# Editing a minibinder against a polysaccharide pyruvyl transferase domain-containing protein

The target was the polysaccharide pyruvyl transferase domain-containing protein from Picosynechococcus sp. PCC 7117.

Target sequence: MGYSWDFNLYSDRNPYDPSVKLSTHDQTKIAQQYVDLVRYIAQTYIDLGFYISHIPFALEDDLFAKSCLSDLPIKFYKFTNNPYQVFDNLQSLEGFIPTRLHAHIFSAIARIPFFSISYGAKTKNILRLLQVPRSSSVDYNLLLEIHNFSQDLELPKPPNFVCKEKHLLSLSTESKVAIEKCLLRLANAD

Starting binder, 65 residues: MDEEIKEVLEEAKKDPELQEIIEYLKKQGVNPYIILNYIYSEIKKKPLMKKLSDEELDEVAEFVR

A model of the two together, with the target as the first chain:
Amino acid sequence: MGYSWDFNLYSDRNPYDPSVKLSTHDQTKIAQQYVDLVRYIAQTYIDLGFYISHIPFALEDDLFAKSCLSDLPIKFYKFTNNPYQVFDNLQSLEGFIPTRLHAHIFSAIARIPFFSISYGAKTKNILRLLQVPRSSSVDYNLLLEIHNFSQDLELPKPPNFVCKEKHLLSLSTESKVAIEKCLLRLANAD
Amino acid sequence: MDEEIKEVLEEAKKDPELQEIIEYLKKQGVNPYIILNYIYSEIKKKPLMKKLSDEELDEVAEFVR
Repeated sequence: MGYSWDFNLYSDRNPYDPSVKLSTHDQTKIAQQYVDLVRYIAQTYIDLGFYISHIPFALEDDLFAKSCLSDLPIKFYKFTNNPYQVFDNLQSLEGFIPTRLHAHIFSAIARIPFFSISYGAKTKNILRLLQVPRSSSVDYNLLLEIHNFSQDLELPKPPNFVCKEKHLLSLSTESKVAIEKCLLRLANAD
Repeated sequence: MDEEIKEVLEEAKKDPELQEIIEYLKKQGVNPYIILNYIYSEIKKKPLMKKLSDEELDEVAEFVR
């Protein structure tokens, strides 16, 4: 199992209404709940017998993944801005859990099974473009509503959604250009 | 605030290299709770496993910012 968690939730805006700024308290509470979620997901798949790799899509994610998860049997990849190295790291995975926008795009192009943690408008737009079913994603706002992960969160065992090549080829020229720009600008990951 | 967390934060103030990294993370807009996890991990060599109350989260947000 491969993971790419965004440990730095930069959004200070409500994801349903970007005109509403979140308080520092709410941002901090969401961050605590998110770290708890990430640990729960990792432990769930460890308990199922999966080998866990963390693949960073930003430099800070490498740093913070180790800070939050170093007690777990996880292989921590070093951050790289080389897209060919990223694809090499992804190709052997049985499943992947992207959070960052670029991680979703790489998952789609690599045609590996994935389950999305979606937290931003750009990411939600990509999920619609790629026709990712609701059963293969969780909305970041559910973090405020989840009372018990084992009861309230349904995880695939393992992730099973794969973008179809025919669908990727059928995308508009504008959509294909946007995807290609994301692949070539990994260092500018959001 | 939890006494262990207070000790970790006070110890971090004494480490110039750690302070330089903390200031960098603040400038990048990193969430205060994530900064706390980083500080705790660097000093205790293990992840922060404690769930903070709403009052403790407010204190962390204020102390790091």

All structures and binding outcomes here were computed, with no experimental measurements behind them.

## Variant 1: p.Leu57Glu

Predicted affinity was about unchanged by p.Leu57Glu, so the starting design remained the baseline. In binder helix 4, Leu57 had rested against target Thr28, Lys29 and Gln32. Glutamate kept the Thr28 contact and hydrogen-bonded to target His25. The new bond may have been offset by losses elsewhere, including the binder's salt bridge to target Lys29 and its backbone hydrogen bond to target Gln32.

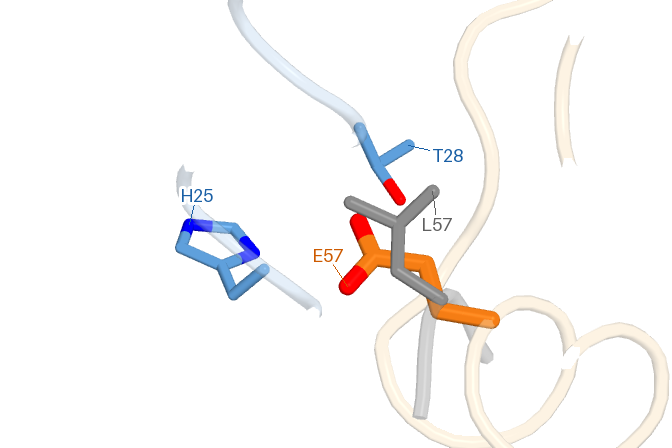
The p.Leu57Glu edit, with the old binder laid onto the new pose, the old side chain in gray, the new one in orange, and target His25 and Thr28 in blue. Throughout, dashed lines are the polar contacts of just the one model drawn; a bond that most other predictions lack is treated as absent in the text.

## Variant 2: p.Val30Ser + p.Pro47Glu + p.Leu57Phe

This variant was a far poorer predicted binder. In the binder's loops, Val30 had touched target Asn8 and Phe64, and Pro47 had touched target Cys68 and Asp71. The variant could not be placed reliably, leaving its contacts unknown. An acid near target Asp71, lost nonpolar surface at binder position 30 or crowding at 57 could each have contributed.

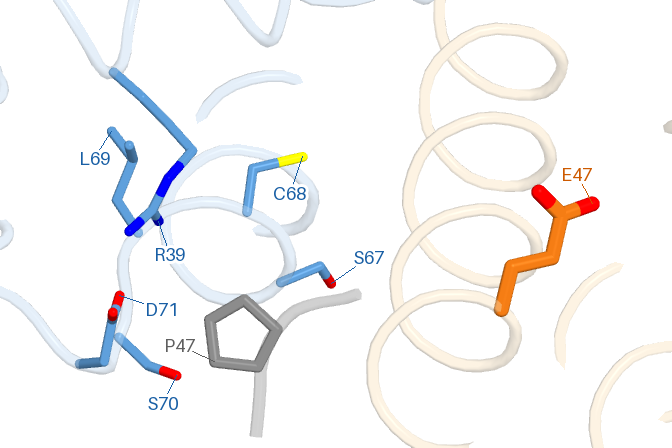
The p.Pro47Glu edit, with the variant laid onto the earlier design's pose, near target Arg39, Cys68 and Asp71.

## Variant 3: p.Ser41Thr

With p.Ser41Thr, predicted affinity decreased. Ser41, in binder helix 3, had lain against target Ser67, but no dependable binding arrangement emerged for threonine. Its branch close to the backbone may have fitted this helical site poorly, though there were no contacts to confirm that.

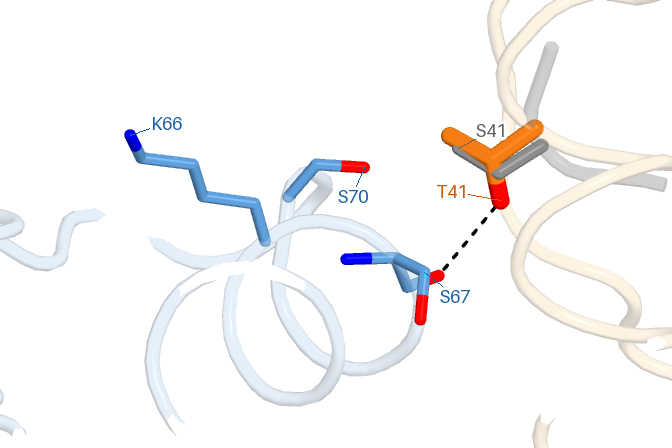
The p.Ser41Thr edit beside target Lys66, Ser67 and Ser70.

## Variant 4: p.Tyr38Gln + p.Ser41Tyr + p.Met49Lys

This combination was predicted to bind far more tightly and became the baseline. In binder helix 3, Gln38 preserved the contact with target Leu63, while Tyr41 spread across target Lys66, Ser67 and Ser70, where serine had reached only Ser67. In the following loop, Lys49 stayed against target Arg39 despite their like charges and added a salt bridge to target Asp71. Binder Lys51 and Asp54 also gained packing against target Gln32 and Lys29, respectively.

The broad aromatic contact and the new charge pair were both plausible sources of the gain, but no edit was tested alone.

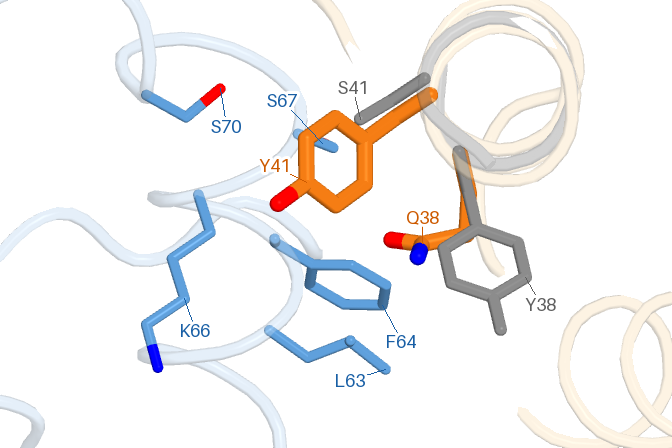
The p.Ser41Tyr and p.Tyr38Gln edits with target Leu63, Lys66, Ser67 and Ser70.

## Variant 5: p.Tyr33Ile + p.Lys51Asn + p.Leu52Ala

Predicted affinity decreased sharply with these edits. Tyr33, in binder helix 3, had covered target Ala31, Gln32 and Val35. In the binder loop, Lys51 had paired with target Asp36, and the Leu52 backbone had hydrogen-bonded to target Gln32. The modelled complex was too uncertain to interpret, but removing an aromatic ring and a paired charge probably weakened the hold on this target helix.

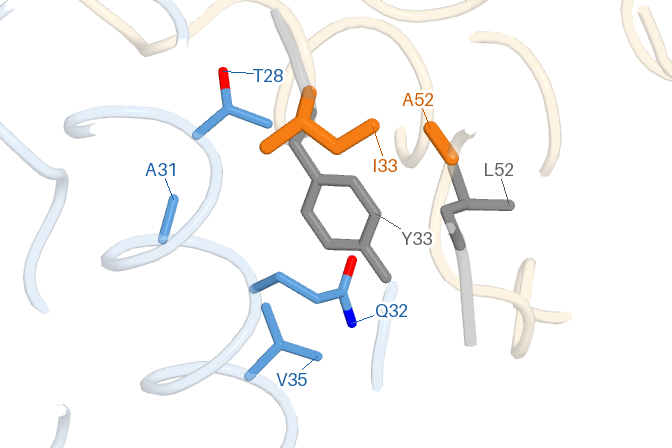
The p.Tyr33Ile and p.Leu52Ala edits near target Ala31, Gln32 and Val35.

## Variant 6: p.Tyr33Arg + p.Gln38Tyr + p.Tyr41Ser

The variant was predicted to bind much more weakly than the baseline. Binder Arg33 hydrogen-bonded to target Gln32 and reached Thr28, but gave up the nonpolar Val35. The other edits restored starting residues: Tyr38 touched target Phe64 as well as Leu63, and Ser41 again met only target Ser67. The added contacts apparently could not make up for the tyrosine rings lost at binder positions 33 and 41.

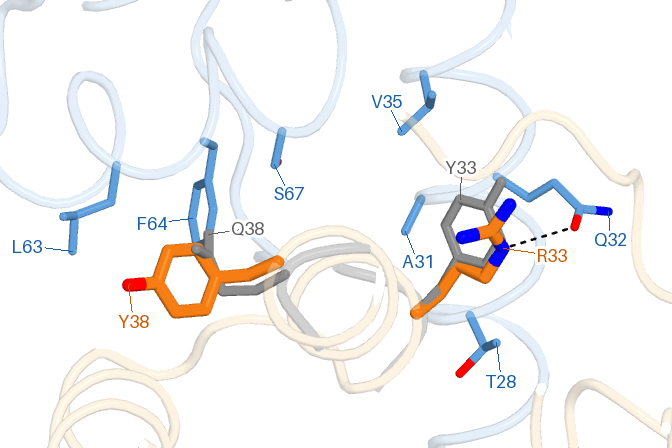
The p.Tyr33Arg and p.Gln38Tyr edits with target Gln32, Val35, Leu63 and Phe64.

## Variant 7: p.Gln38Thr + p.Tyr41Asn + p.Lys51Val

A much poorer predicted binder resulted. Binder Thr38 only grazed target Leu63 and Ser67, Asn41 hydrogen-bonded to target Ser70 but lost Lys66, and Val51 had no charge to offer target Asp36. Among other shifts, binder Tyr24 gained a hydrogen bond to target Glu60, while binder Leu25 and Val30 left target Phe64. All three new side chains were shorter, so lost reach was a likely factor.

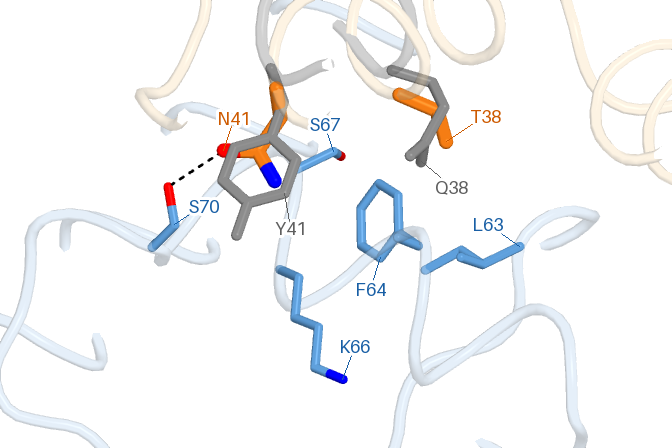
The p.Tyr41Asn and p.Gln38Thr edits beside target Leu63, Ser67 and Ser70.

## Variant 8: p.Ala61Ile

Predicted affinity increased greatly with p.Ala61Ile, which joined the edits of variant 4 in the baseline. Ala61, in binder helix 4, had scarcely reached target Thr24, whereas isoleucine settled against target Thr24, His25 and Thr28. The gain belonged to this edit alone. The larger hydrophobic side chain probably filled unused space, burying the nonpolar parts of these otherwise polar target residues.

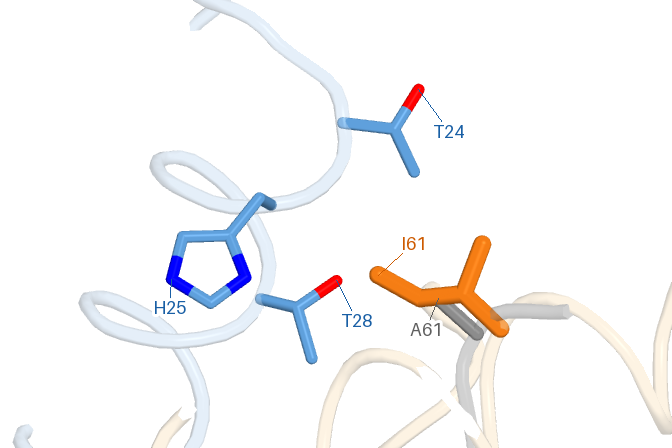
The p.Ala61Ile edit with target Thr24, His25 and Thr28.

## Variant 9: p.Gln38Ile + p.Tyr41Trp + p.Asp58Asn

Compared with the new baseline, this variant was predicted to bind more weakly. Binder Ile38 added a contact with target Phe64, and Trp41 kept the tyrosine's partners while hydrogen-bonding to target Ser70. In binder helix 4, however, Asn58 lost the hydrogen bond that aspartate had made to target His25. That loss may have outweighed the gains, although costs at the other two sites could not be excluded.

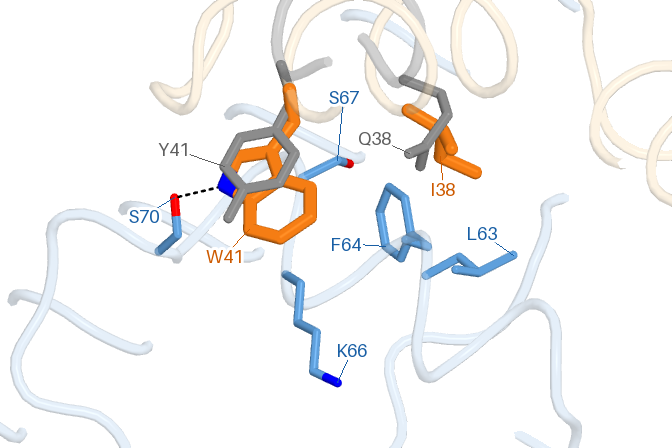
The p.Tyr41Trp and p.Gln38Ile edits near target Leu63, Phe64 and Ser70.

## Variant 10: p.Val30Phe + p.Lys49Met + p.Lys51Ser

These edits brought a large decrease in predicted affinity. Binder Phe30 reached target Glu60 in addition to Phe64, but replacing the loop lysines removed the salt bridges to target Asp71 and Asp36. Packing was also lost between binder Ile34 and target Phe7, and between binder Asp54 and target Lys29. Relief from the like charge beside target Arg39 seemed insufficient to repay these losses.

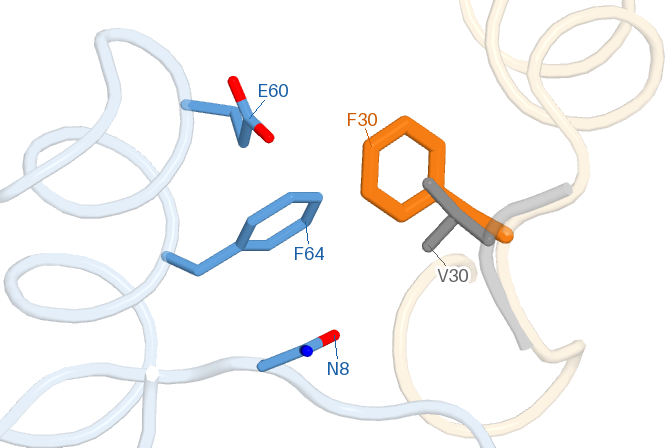
The p.Val30Phe edit with target Asn8, Glu60 and Phe64.

## Variant 11: p.Lys51Leu

On its own, p.Lys51Leu made a poorer predicted binder. Leucine still touched target Gln32 and lay against Asp36, but the salt bridge was gone. This suggested that the binder loop needed the positive charge here, and that a nonpolar side chain was a poor neighbour for the carboxylate.

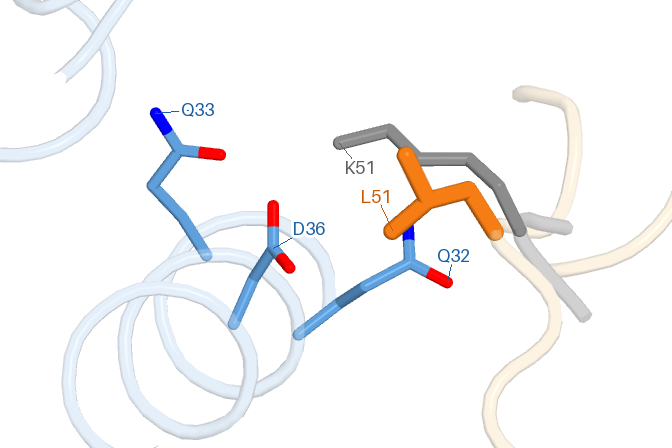
The p.Lys51Leu edit beside target Gln32, Gln33 and Asp36.

## Variant 12: p.Pro32Ser + p.Tyr33Ile + p.Ile61Leu

Binding was predicted to be far weaker. Early in binder helix 3, Pro32 had only brushed target Thr28, and serine made no lasting contact. Binder Ile33 touched target Thr28 and Ala31 but lost Gln32 and Val35, while Leu61 kept only target Thr24. Thinner packing along this target helix was a likely cause, though replacing proline could also have altered the binder's backbone.

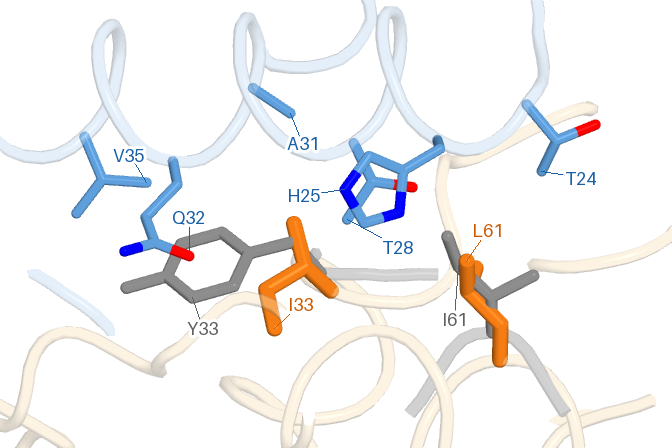
The p.Tyr33Ile and p.Ile61Leu edits with target Thr24, His25, Thr28, Gln32 and Val35.

## Variant 13: p.Tyr41Trp + p.Leu52Met + p.Ile61Leu

Predicted affinity fell steeply. Binder Trp41 traded packing against target Ser70 for a hydrogen bond, and Met52 preserved the backbone bond to target Gln32. Binder Leu61 and Asn31 both lost target Thr28, with Asn31 bonding to the backbone of target Gln27 instead. Leucine had again covered less than its isomer isoleucine, suggesting that shape mattered at position 61, although that edit was not isolated.

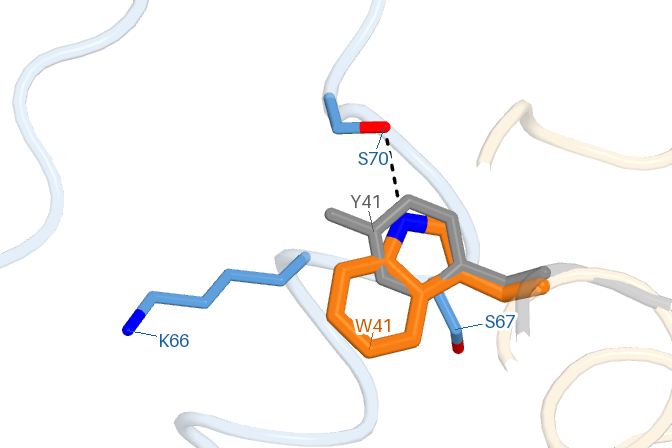
The p.Tyr41Trp edit near target Lys66, Ser67 and Ser70.

## Variant 14: p.Gln38Asn + p.Asp54Ile + p.Leu57Glu

Together these edits gave a far poorer predicted binder. The shorter binder Asn38 only skimmed target Leu63, and in binder helix 4, Ile54 forfeited the salt bridge to target Lys29. Binder Glu57 hydrogen-bonded to target His25 and Gln32 but also left Lys29, while binder Asn31 and Ile61 lost target Thr28. Because p.Leu57Glu had been roughly neutral in the starting design, the other edits were likelier causes, though the background had since changed.

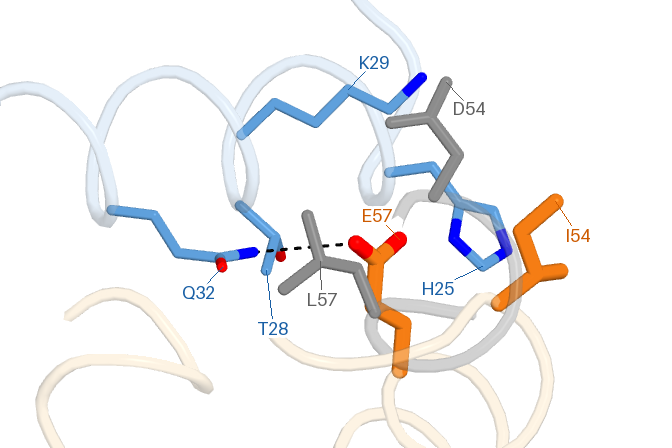
The p.Leu57Glu and p.Asp54Ile edits with target His25, Thr28, Lys29 and Gln32.

## Variant 15: p.Gly29Leu + p.Asn31Leu + p.Tyr33Arg

This variant was predicted to bind more weakly. In the loop before binder helix 3, Leu29 and Leu31 reached target Tyr10 and Leu9, respectively, but the hydrogen bond from Asn31 to target Thr28 disappeared. Binder Arg33 bonded to target Gln32 while losing Ala31 and Val35, and binder Ile34 moved from target Phe7 to Leu9. The new hydrophobic contacts appeared to come at the expense of more useful ones.

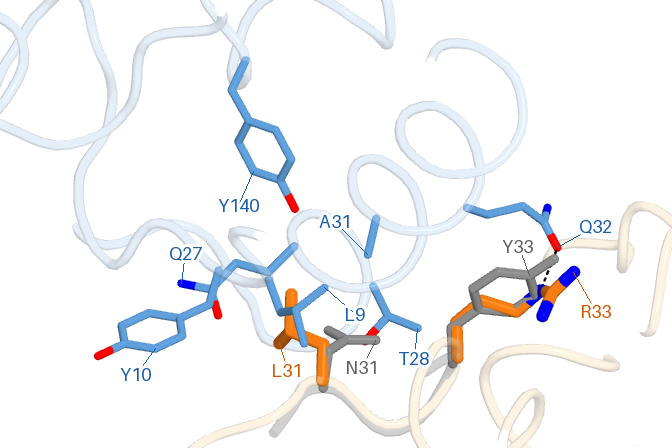
The p.Asn31Leu and p.Tyr33Arg edits near target Leu9, Thr28, Ala31 and Gln32.

## Variant 16: p.Tyr33Glu + p.Gln38Phe + p.Lys51Asn

Predicted affinity decreased greatly. No trustworthy placement was found, so the fit of binder Phe38 against target Leu63 could not be judged. As in variant 5, the binder had lost both the ring that covered target Val35 and the charge that paired with target Asp36, a possible shared explanation.

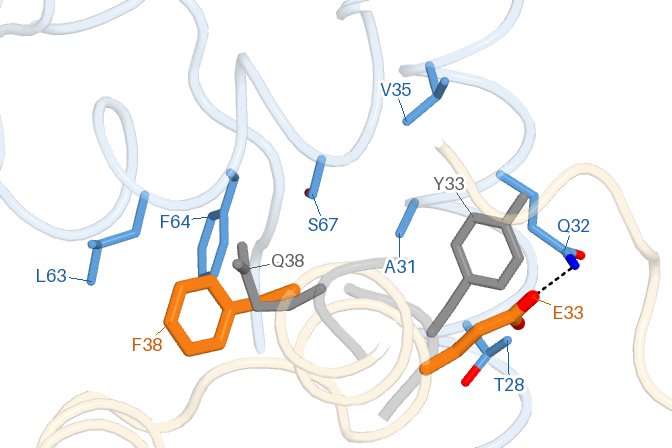
The p.Tyr33Glu and p.Gln38Phe edits with target Gln32, Val35, Leu63 and Phe64.

## Variant 17: p.Asn31Leu + p.Ile34Val + p.Pro47Val

The edited binder was predicted to bind far more weakly. In the baseline, Asn31 had hydrogen-bonded to target Thr28, helix 3 residue Ile34 had met target Phe7 and Phe64, and Pro47 had rested on target Ser67, Cys68 and Asp71. The variant's position on the target was uncertain, so contacts could not explain the result. A smaller hydrophobic side chain, a missing hydrogen bond or a looser loop might have been responsible.

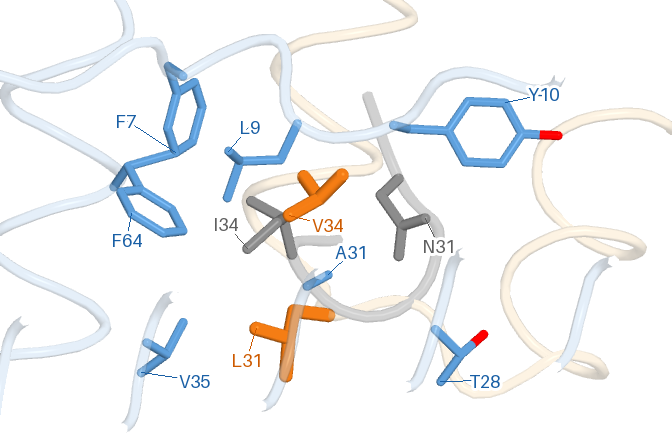
The p.Ile34Val and p.Asn31Leu edits beside target Phe7, Leu9, Thr28 and Phe64.

## Final design: p.Tyr38Gln + p.Ser41Tyr + p.Met49Lys + p.Ala61Ile

The best design was variant 8, a far better predicted binder than the starting design, with a confidently modelled interface.

Final sequence: MDEEIKEVLEEAKKDPELQEIIEYLKKQGVNPYIILNQIYYEIKKKPLKKKLSDEELDEVIEFVR

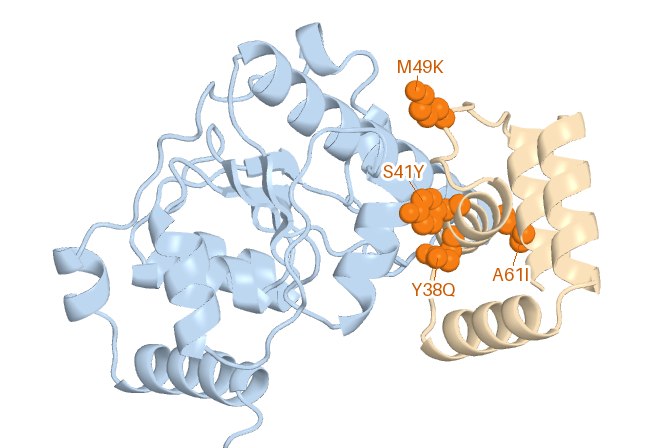
The whole final complex, with the target in pale blue, the binder in pale orange and the side chains that differ from the start as orange spheres.

Along the target helix from Thr24 to Arg39, the predictions favored close packing combined with matched charges. Single edits supported a branched, hydrophobic Ile61 and a positive Lys51 on the binder. Combined edits gave less direct support to aromatic Tyr33, to Asn31 bonded to target Thr28, and to acidic Asp54 and Asp58 facing target Lys29 and His25.

Across target Leu63 to Asp71, the predictions favored binder Gln38, Tyr41 and Lys49 as a set, supplying reach, a broad ring and a positive charge. Nonpolar binder Leu25, Val30 and Ile34 remained around target Phe64.

The predictions disfavored threonine at binder position 41 and leucine at 51, along with combinations that removed salt bridges, replaced Tyr33 or Tyr41, or put leucine at 61. Extra hydrogen bonds did not raise predicted affinity when existing contacts were lost along the way.